The target is a cysteine-rich CPCC domain-containing protein from Streptomyces: MRSVEDEDVCRVCGYTDGSQFFEDTWPTHIICDCCGWESGTQALGLEGTREYRGLWLGQGAEWFSRGARPKDRDVLEQVRNIPAHSR

The starting binder is a nanobody: QVQLVESGGGLVQAGGSLRLSCAASGSIFIIDLMGWYRQAPGKQRDFLAVISTGGRANYADSVKGRFTISRDNAKNTAYLQMNSLKVEDTAVYYCAAMRLDEGIDTYWGQGTQVTVSS

The predicted pose of the binder on its target:
Amino acid sequence: MRSVEDEDVCRVCGYTDGSQFFEDTWPTHIICDCCGWESGTQALGLEGTREYRGLWLGQGAEWFSRGARPKDRDVLEQVRNIPAHSR
Amino acid sequence: QVQLVESGGGLVQAGGSLRLSCAASGSIFIIDLMGWYRQAPGKQRDFLAVISTGGRANYADSVKGRFTISRDNAKNTAYLQMNSLKVEDTAVYYCAAMRLDEGIDTYWGQGTQVTVSS
């Protein structure tokens, strides 16, 4: 079993850039550049996470942050990074 | 189980146009997201476009304005209209789909070759 003290992968969309959404099991309140999800404030729990993900996908998996958008996004590969506990 | 079959690839001269199709079969549900990707020899797979069930589309910057994704939900089919083709568009083009069903299911087609000659 691996400790989930730190998480650097967005629970909604699977995006990562090295930012920690959780440190020592606490939310950092970092906002995901890809989908806009904020750790500790939005979409708490599995049901809320799935609901937020559905909204994001309904908008075409749109990139949230204007200044950080990767040039060659692979959205379907990215979603494979979503942790099992958040699928 | 969803199966994706691409068609419409081939040889075309630079400046030409080509329309790719991706038919999804085996699903009794609307597929949440359909998209197109490509991979040229020796390169990483590139994202091109995705479209939601409601018709909201997003494009890679490199093809915006030249490529248009659309879908026909009644036929479970996505399309990629490629205009003003360039030699650098030569690649294997892959259809992809995502379905949310108490989890996340992703599917890929086998790919169709597009070759753009000068």
């Amino acid at each position: 079993m691996r400790s989930v003290e730190d998480e650097d992968v967005c629970r909604v969309c699977g995006y990562t850039d090295g930012s920690q959404f959780f440190e020592d099991t606490w939310p950092t309140h970092i906002i995901c550049d890809c989908c806009g999800w904020e750790s500790g404030t939005q979409a708490l729990g599995l049901e809320g996470t799935r609901e937020y993900r559905g909204l994001w996908l309904g908008q075409g998996a749109e990139w949230f942050s204007r200044g950080a958008r990767p040039k060659d996004r692979d959205v379907l590969e990215q979603v494979r990074n979503i942790p099992a506990h958040s699928r | 189980q969803v199966q994706l079959v691409e068609s419409g690839g081939g040889l075309v001269q630079a400046g030409g146009s080509l329309r790719l199709s991706c038919a999804a079969s085996g699903s009794i549900f609307i597929i949440d997201l359909m998209g197109w990707y490509r991979q040229a020899p020796g390169k990483q797979r590139d994202f091109l476009a995705v479209i939601s069930t409601g018709g909201r589309a997003n494009y890679a910057d490199s093809v915006k304005g030249r490529f248009t994704i659309s879908r026909d939900n009644a036929k479970n089919t996505a399309y990629l209209q490629m205009n003003s083709l360039k030699v650098e568009d030569t690649a294997v083009y892959y259809c992809a789909a995502m379905r949310l069903d108490e989890g996340i299911d992703t599917y890929w087609g086998q790919g169709t070759q597009v070759t753009v000659s000068s």

The site on the target comprises L57, G58, Q59, V75, L76, V79 and R80 in helices, and G60, A61, K71, D72, R73, D74, I82 and R87 in loops. Numbering runs sequentially along each chain, not by an antibody scheme. Every structure, and every gain, loss or tie, is computed rather than measured. Each round alters the best design so far, called the parent.

## Round 1: A96→I

A96 lies in the binder's CDR3. The starting design has no reliable placement on the target, so its contacts are unknown. The predicted effect of A96→I on binding is neutral. The placement stays uncertain, and the parent stands.

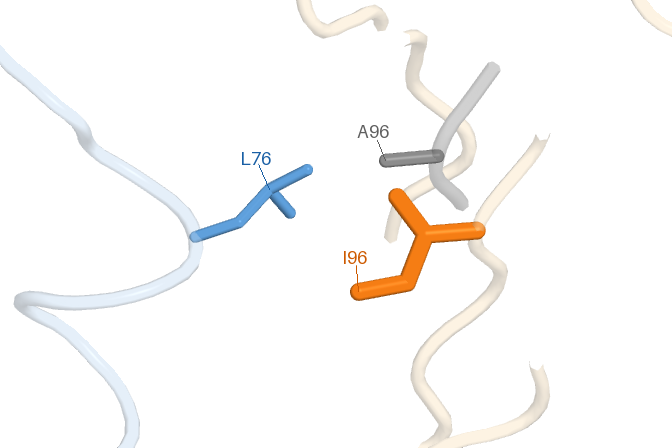
A96→I near target L76, with the old side chain gray, the new one orange and target residues blue. Only one of the repeated predictions is pictured each time, with dashes for its possible hydrogen bonds; some don't hold up in repeat predictions, and the text doesn't count them.

## Round 2: L100→V

Binder L100, also in CDR3, likewise has no assignable partner. Under L100→V, predicted binding is essentially unaffected. The shorter side chain brings no settled pose and is not kept.

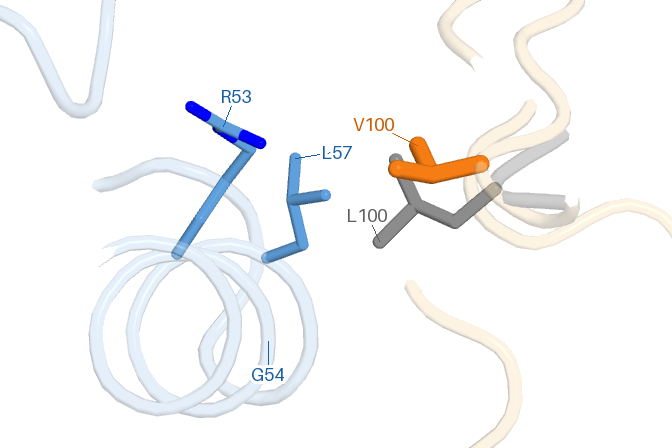
L100→V with target R53, G54 and L57.

## Round 3: R56→I

This change replaces a CDR2 arginine whose contacts are unknown. Versus the parent, R56→I is predicted to bind better. A pose emerges, with I56 against target Q59. A compact nonpolar side chain may settle there more readily than a long, charged one. The change is carried forward.

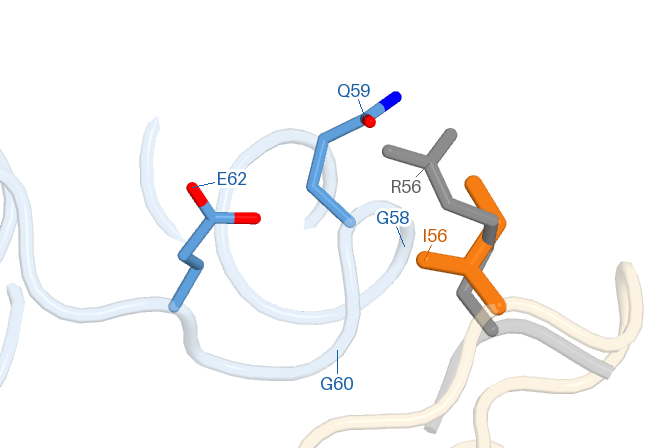
R56→I with target G58, Q59, G60 and E62.

## Round 4: S52→N

S52 in CDR2 rests on target G58 and hydrogen-bonds to its backbone. With S52→N, the modelled association seems to deteriorate. The binder loses its defined placement, perhaps because this close approach to the backbone leaves little room beyond serine.

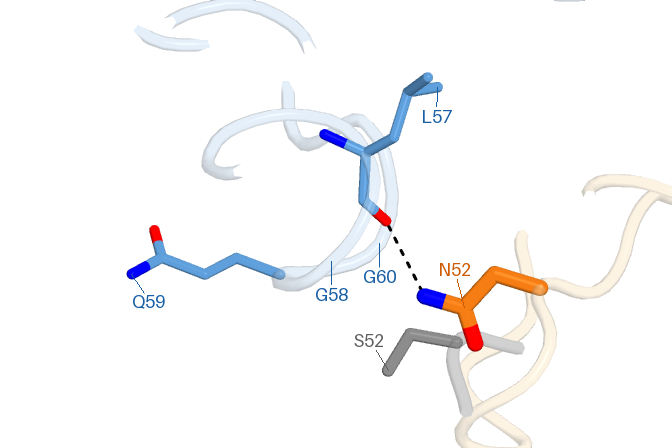
S52→N with target L57, G58, Q59 and G60.

## Round 5: A57→G/I104→M

Binder A57 in CDR2 makes no lasting contact, while I104 in CDR3 lies against target R53 and I82. The computed verdict on the pair is strongly favorable, and it becomes the parent.

The pose shifts. Binder G57 still has no steady partner, and M104 meets target I82 and R87. Binder L33 leaves target G60 for V75, L76 and V79, while binder Y37 loses its packing and backbone hydrogen bond with target L76. Seating leucine on that hydrophobic patch plausibly helps, but this round cannot divide the credit between the changes.

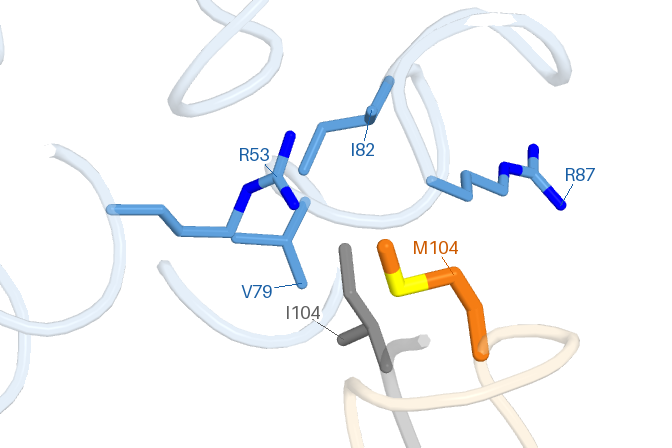
I104→M with target R53, V79, I82 and R87.

## Round 6: T106→I

T106 in CDR3 touches target L76 and hydrogen-bonds to R80. Under T106→I, binding is expected to stay about the same. Isoleucine packs against both residues without the hydrogen bond. Binder Y37, V50 and I56 gain packing, but L33 loses target V75, and binder T53 and G54 lose hydrogen bonds to target L57. These shifts may cancel, and threonine stays.

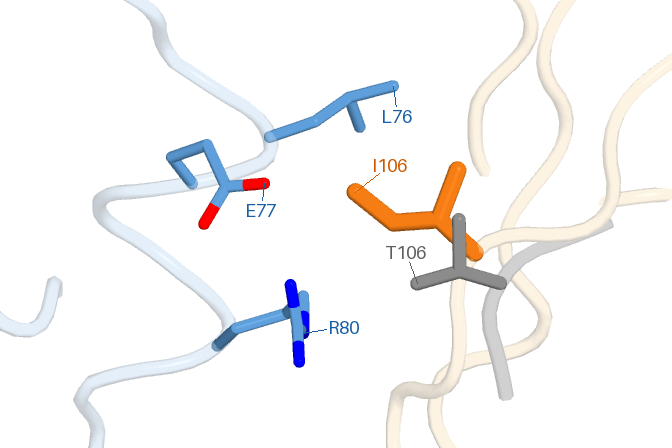
T106→I with target L76, E77 and R80.

## Round 7: G103→R

G103 in CDR3 only grazes target R87. Compared with the parent, G103→R binds better in the prediction, and it is kept. The R103 backbone hydrogen-bonds to target R87, although binder T53 loses its bond to the backbone of target L57. Since the new bond uses the main chain, the benefit may come from loop shape more than charge.

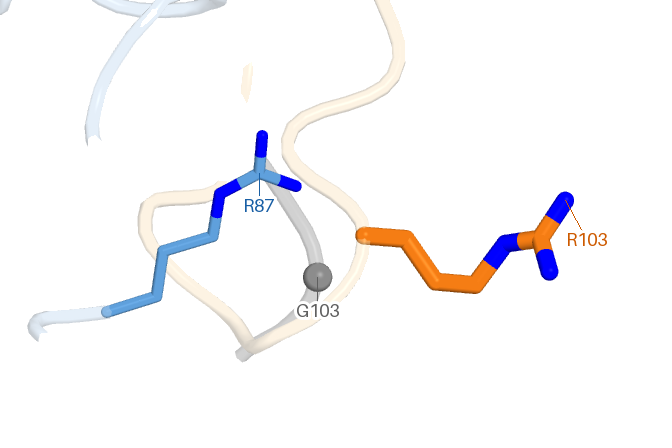
G103→R with target R87.

## Round 8: T106→I

In the present parent, binder T106 merely brushes target R80. With T106→I, the modelled association seems to hold. I106 lies against target L76 and R80, and binder M104 reaches target V79, yet the extra packing brings no clear advantage and is not adopted.

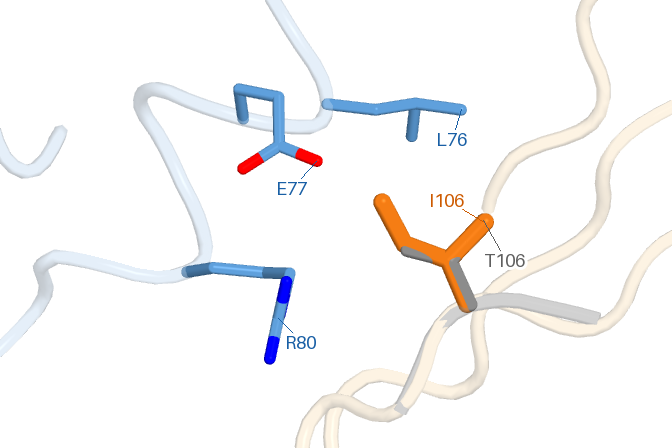
T106→I with target L76, E77 and R80.

## Round 9: T106→E

The same threonine, in faint contact with target R80, now becomes acidic. The prediction for T106→E is neutral. E106 forms a salt bridge with target R80, binder T53 regains its bond to target L57, and binder M104 meets target V79. The cost of desolvating the charges may offset the pairing. The parent is unchanged.

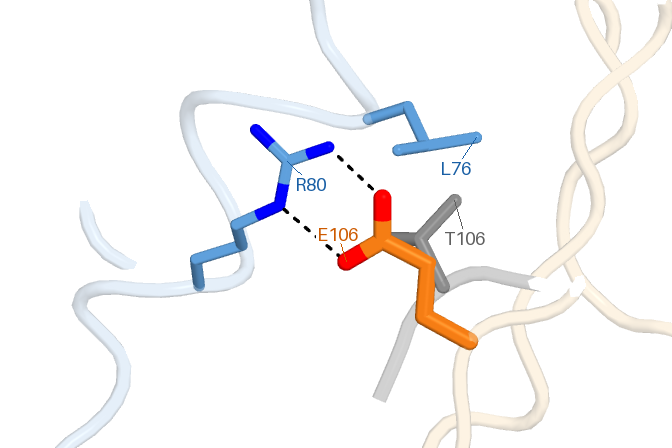
T106→E with target L76 and R80.

## Round 10: L33→D

L33 in CDR1 sits against target L57, L76 and V79. Under L33→D, predicted binding is far worse. No dependable pose remains, probably because a carboxylate is costly to bury among hydrophobic side chains.

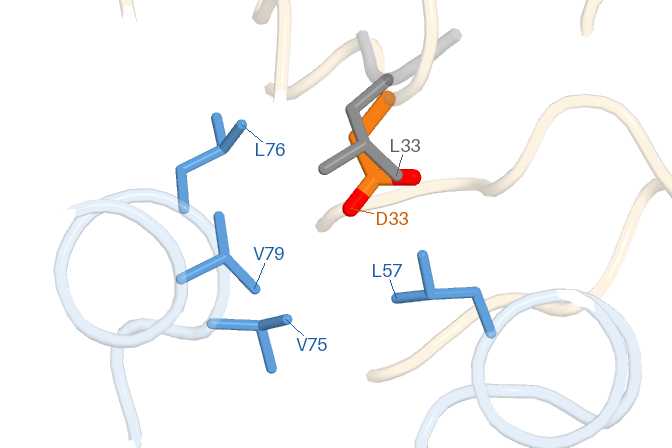
L33→D, laid onto the parent's pose, with target L57, V75, L76 and V79.

## Round 11: G54→F/D101→R

Binder G54 in CDR2 skims target G58, and D101 in CDR3 skims target R87. Against the parent, the pair is predicted to bind worse. F54 packs against target G58, while R101 stays at the fringe of R87. Lost glycine flexibility or repulsion between arginines could be responsible, but neither is tested alone.

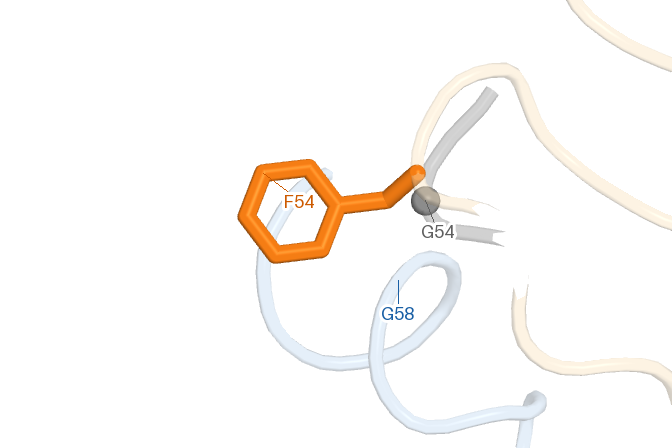
G54→F with target G58.

## Round 12: L100→N

L100 in CDR3 leans on target L57. With L100→N, the computed association seems to deteriorate sharply. Asparagine still touches that leucine, but binder S52 slips from target L57 to G58. Binder V50 loses target V75, and binder Y37 gains a bond to the backbone of target L76. A polar amide is probably a poor substitute in this nonpolar contact.

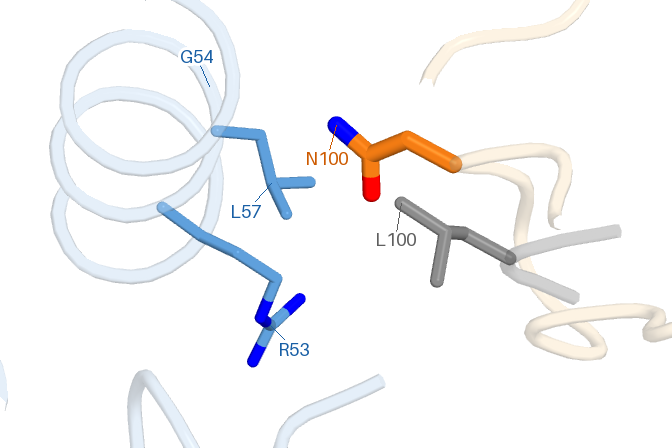
L100→N with target R53, G54 and L57.

## Round 13: S52→T/R103→K

Binder S52 touches target L57 and hydrogen-bonds to its backbone, while the backbone of binder R103 bonds to target R87. The computed call on this pair is unfavorable. Both bonds survive and T52 adds target G60, but binder L33 loses target L57. Threonine's extra methyl may nudge the interface, though lysine could also contribute.

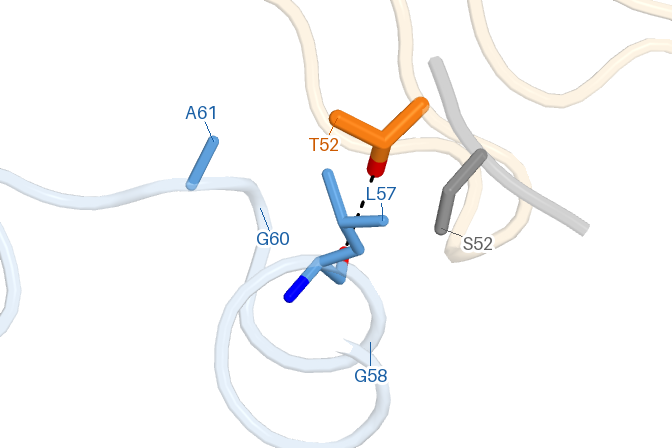
S52→T with target L57, G58, G60 and A61.

## Round 14: V50→E/S52→T

In CDR2, V50 rests on target V75 and S52 engages target L57. Under V50→E/S52→T, binding is expected to be worse. T52 again keeps the bond and adds target G60. E50 touches target D74 and V75 and hydrogen-bonds to the backbone of V75 and L76, but its charge lies close to that of D74. Repulsion may outweigh those bonds, although T52, shared with the previous round, is also suspect.

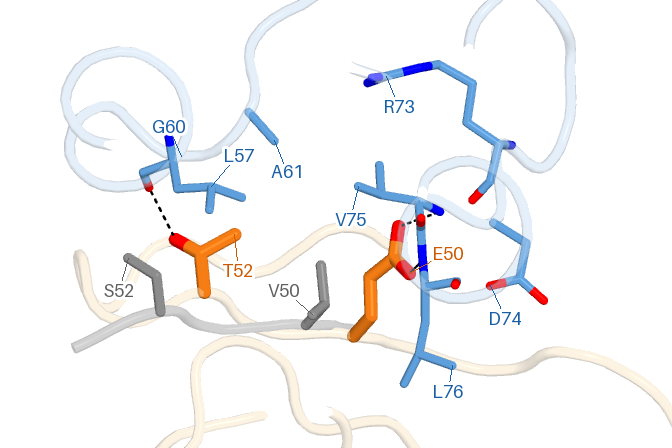
V50→E/S52→T with target L57, G60, D74, V75 and L76.

## Round 15: G57→A

Binder G57 has no steady contact with the target, and this change restores the starting alanine. Relative to the parent, G57→A is predicted to bind far worse. Alanine has no steady partner either, so contacts do not explain the result. Glycine may permit a CDR2 conformation that alanine resists, which suggests it contributes to the gain in round 5.

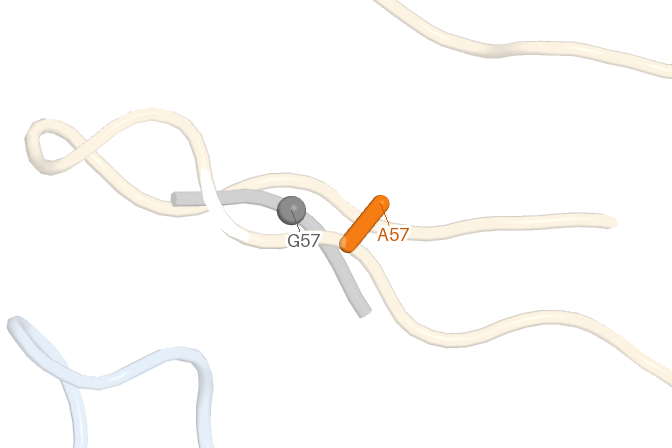
G57→A, with no target residue close enough to be drawn.

## Round 16: L33→F

Binder L33, against target L57, L76 and V79, now becomes aromatic. With L33→F, the modelled association seems to hold. The ring keeps target L57 and L76, drops V79 and adds W56, A61 and V75, while binder T53 bonds to the backbone of target L57. Hydrophobic character appears to matter more here than exact shape. Leucine stays.

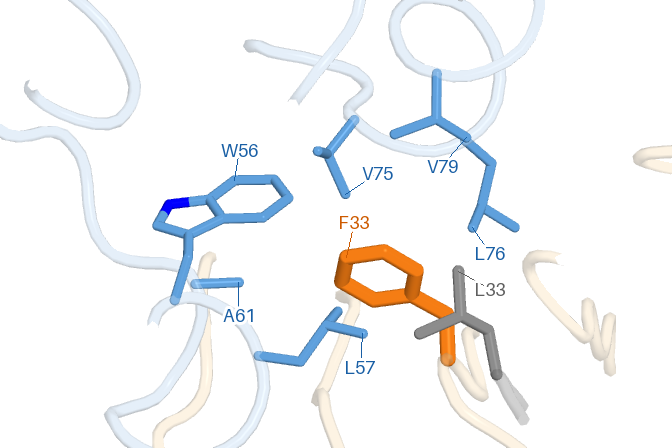
L33→F with target W56, L57, A61, V75, L76 and V79.

## Round 17: G35→P

G35 in CDR1 lightly touches target L76. The predicted effect of G35→P is strongly unfavorable. Proline packs against L76 while binder L33 loses that contact, and binder S52 gains target G60. The rigid ring may crowd out L33 or distort the binder's backbone.

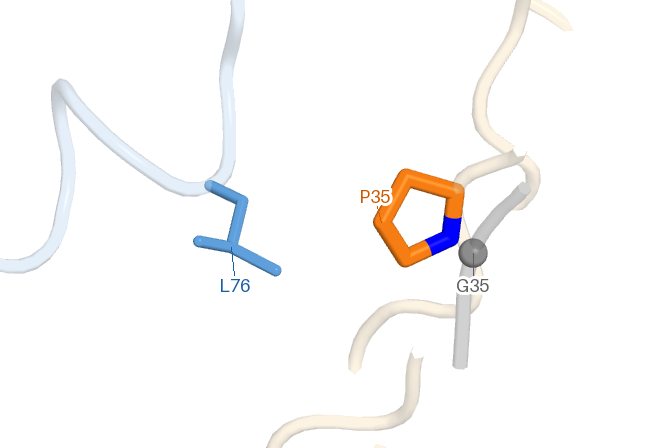
G35→P with target L76.

## The resulting design

The best design overall carries R56→I/A57→G/G103→R/I104→M: QVQLVESGGGLVQAGGSLRLSCAASGSIFIIDLMGWYRQAPGKQRDFLAVISTGGIGNYADSVKGRFTISRDNAKNTAYLQMNSLKVEDTAVYYCAAMRLDERMDTYWGQGTQVTVSS

It is predicted to bind far better than the start, with moderate confidence in the modelled interface.

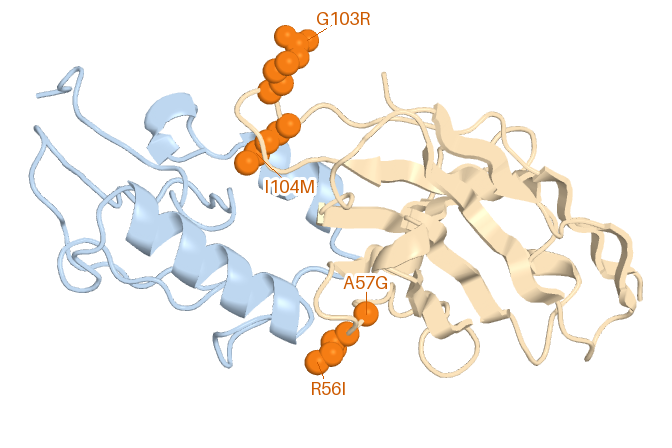
The whole final complex, with the target pale blue, the binder pale orange and side chains that differ from the start as orange spheres.

## What this target wants

The predictions favor a hydrophobic center, with binder L33, V50, M98 and L100 covering target L57, V75, L76 and V79. Position 33 accepts leucine or phenylalanine. Around this center, nonpolar binder I56 meets target G60, and binder M104 meets target I82 and R87. Framework residues Y37, F47, A60 and D61 of the binder contact the target's D72 to D74 loop, though their preferences are untested.

Backbone geometry also seems to count. The favored binder has a small serine at 52 bonding to the backbone of target L57, arginine at 103 with its backbone bonded to target R87, and glycine at 57 despite its lack of steady contacts.

The predictions disfavor aspartate at binder position 33, asparagine at 100, proline at 35 and alanine at 57. Larger side chains at 52 also look unfavorable, as does, less certainly, an acid at 50 beside target D74. Added contacts alone are a poor guide: at binder position 106, neither extra packing nor a salt bridge improves predicted binding.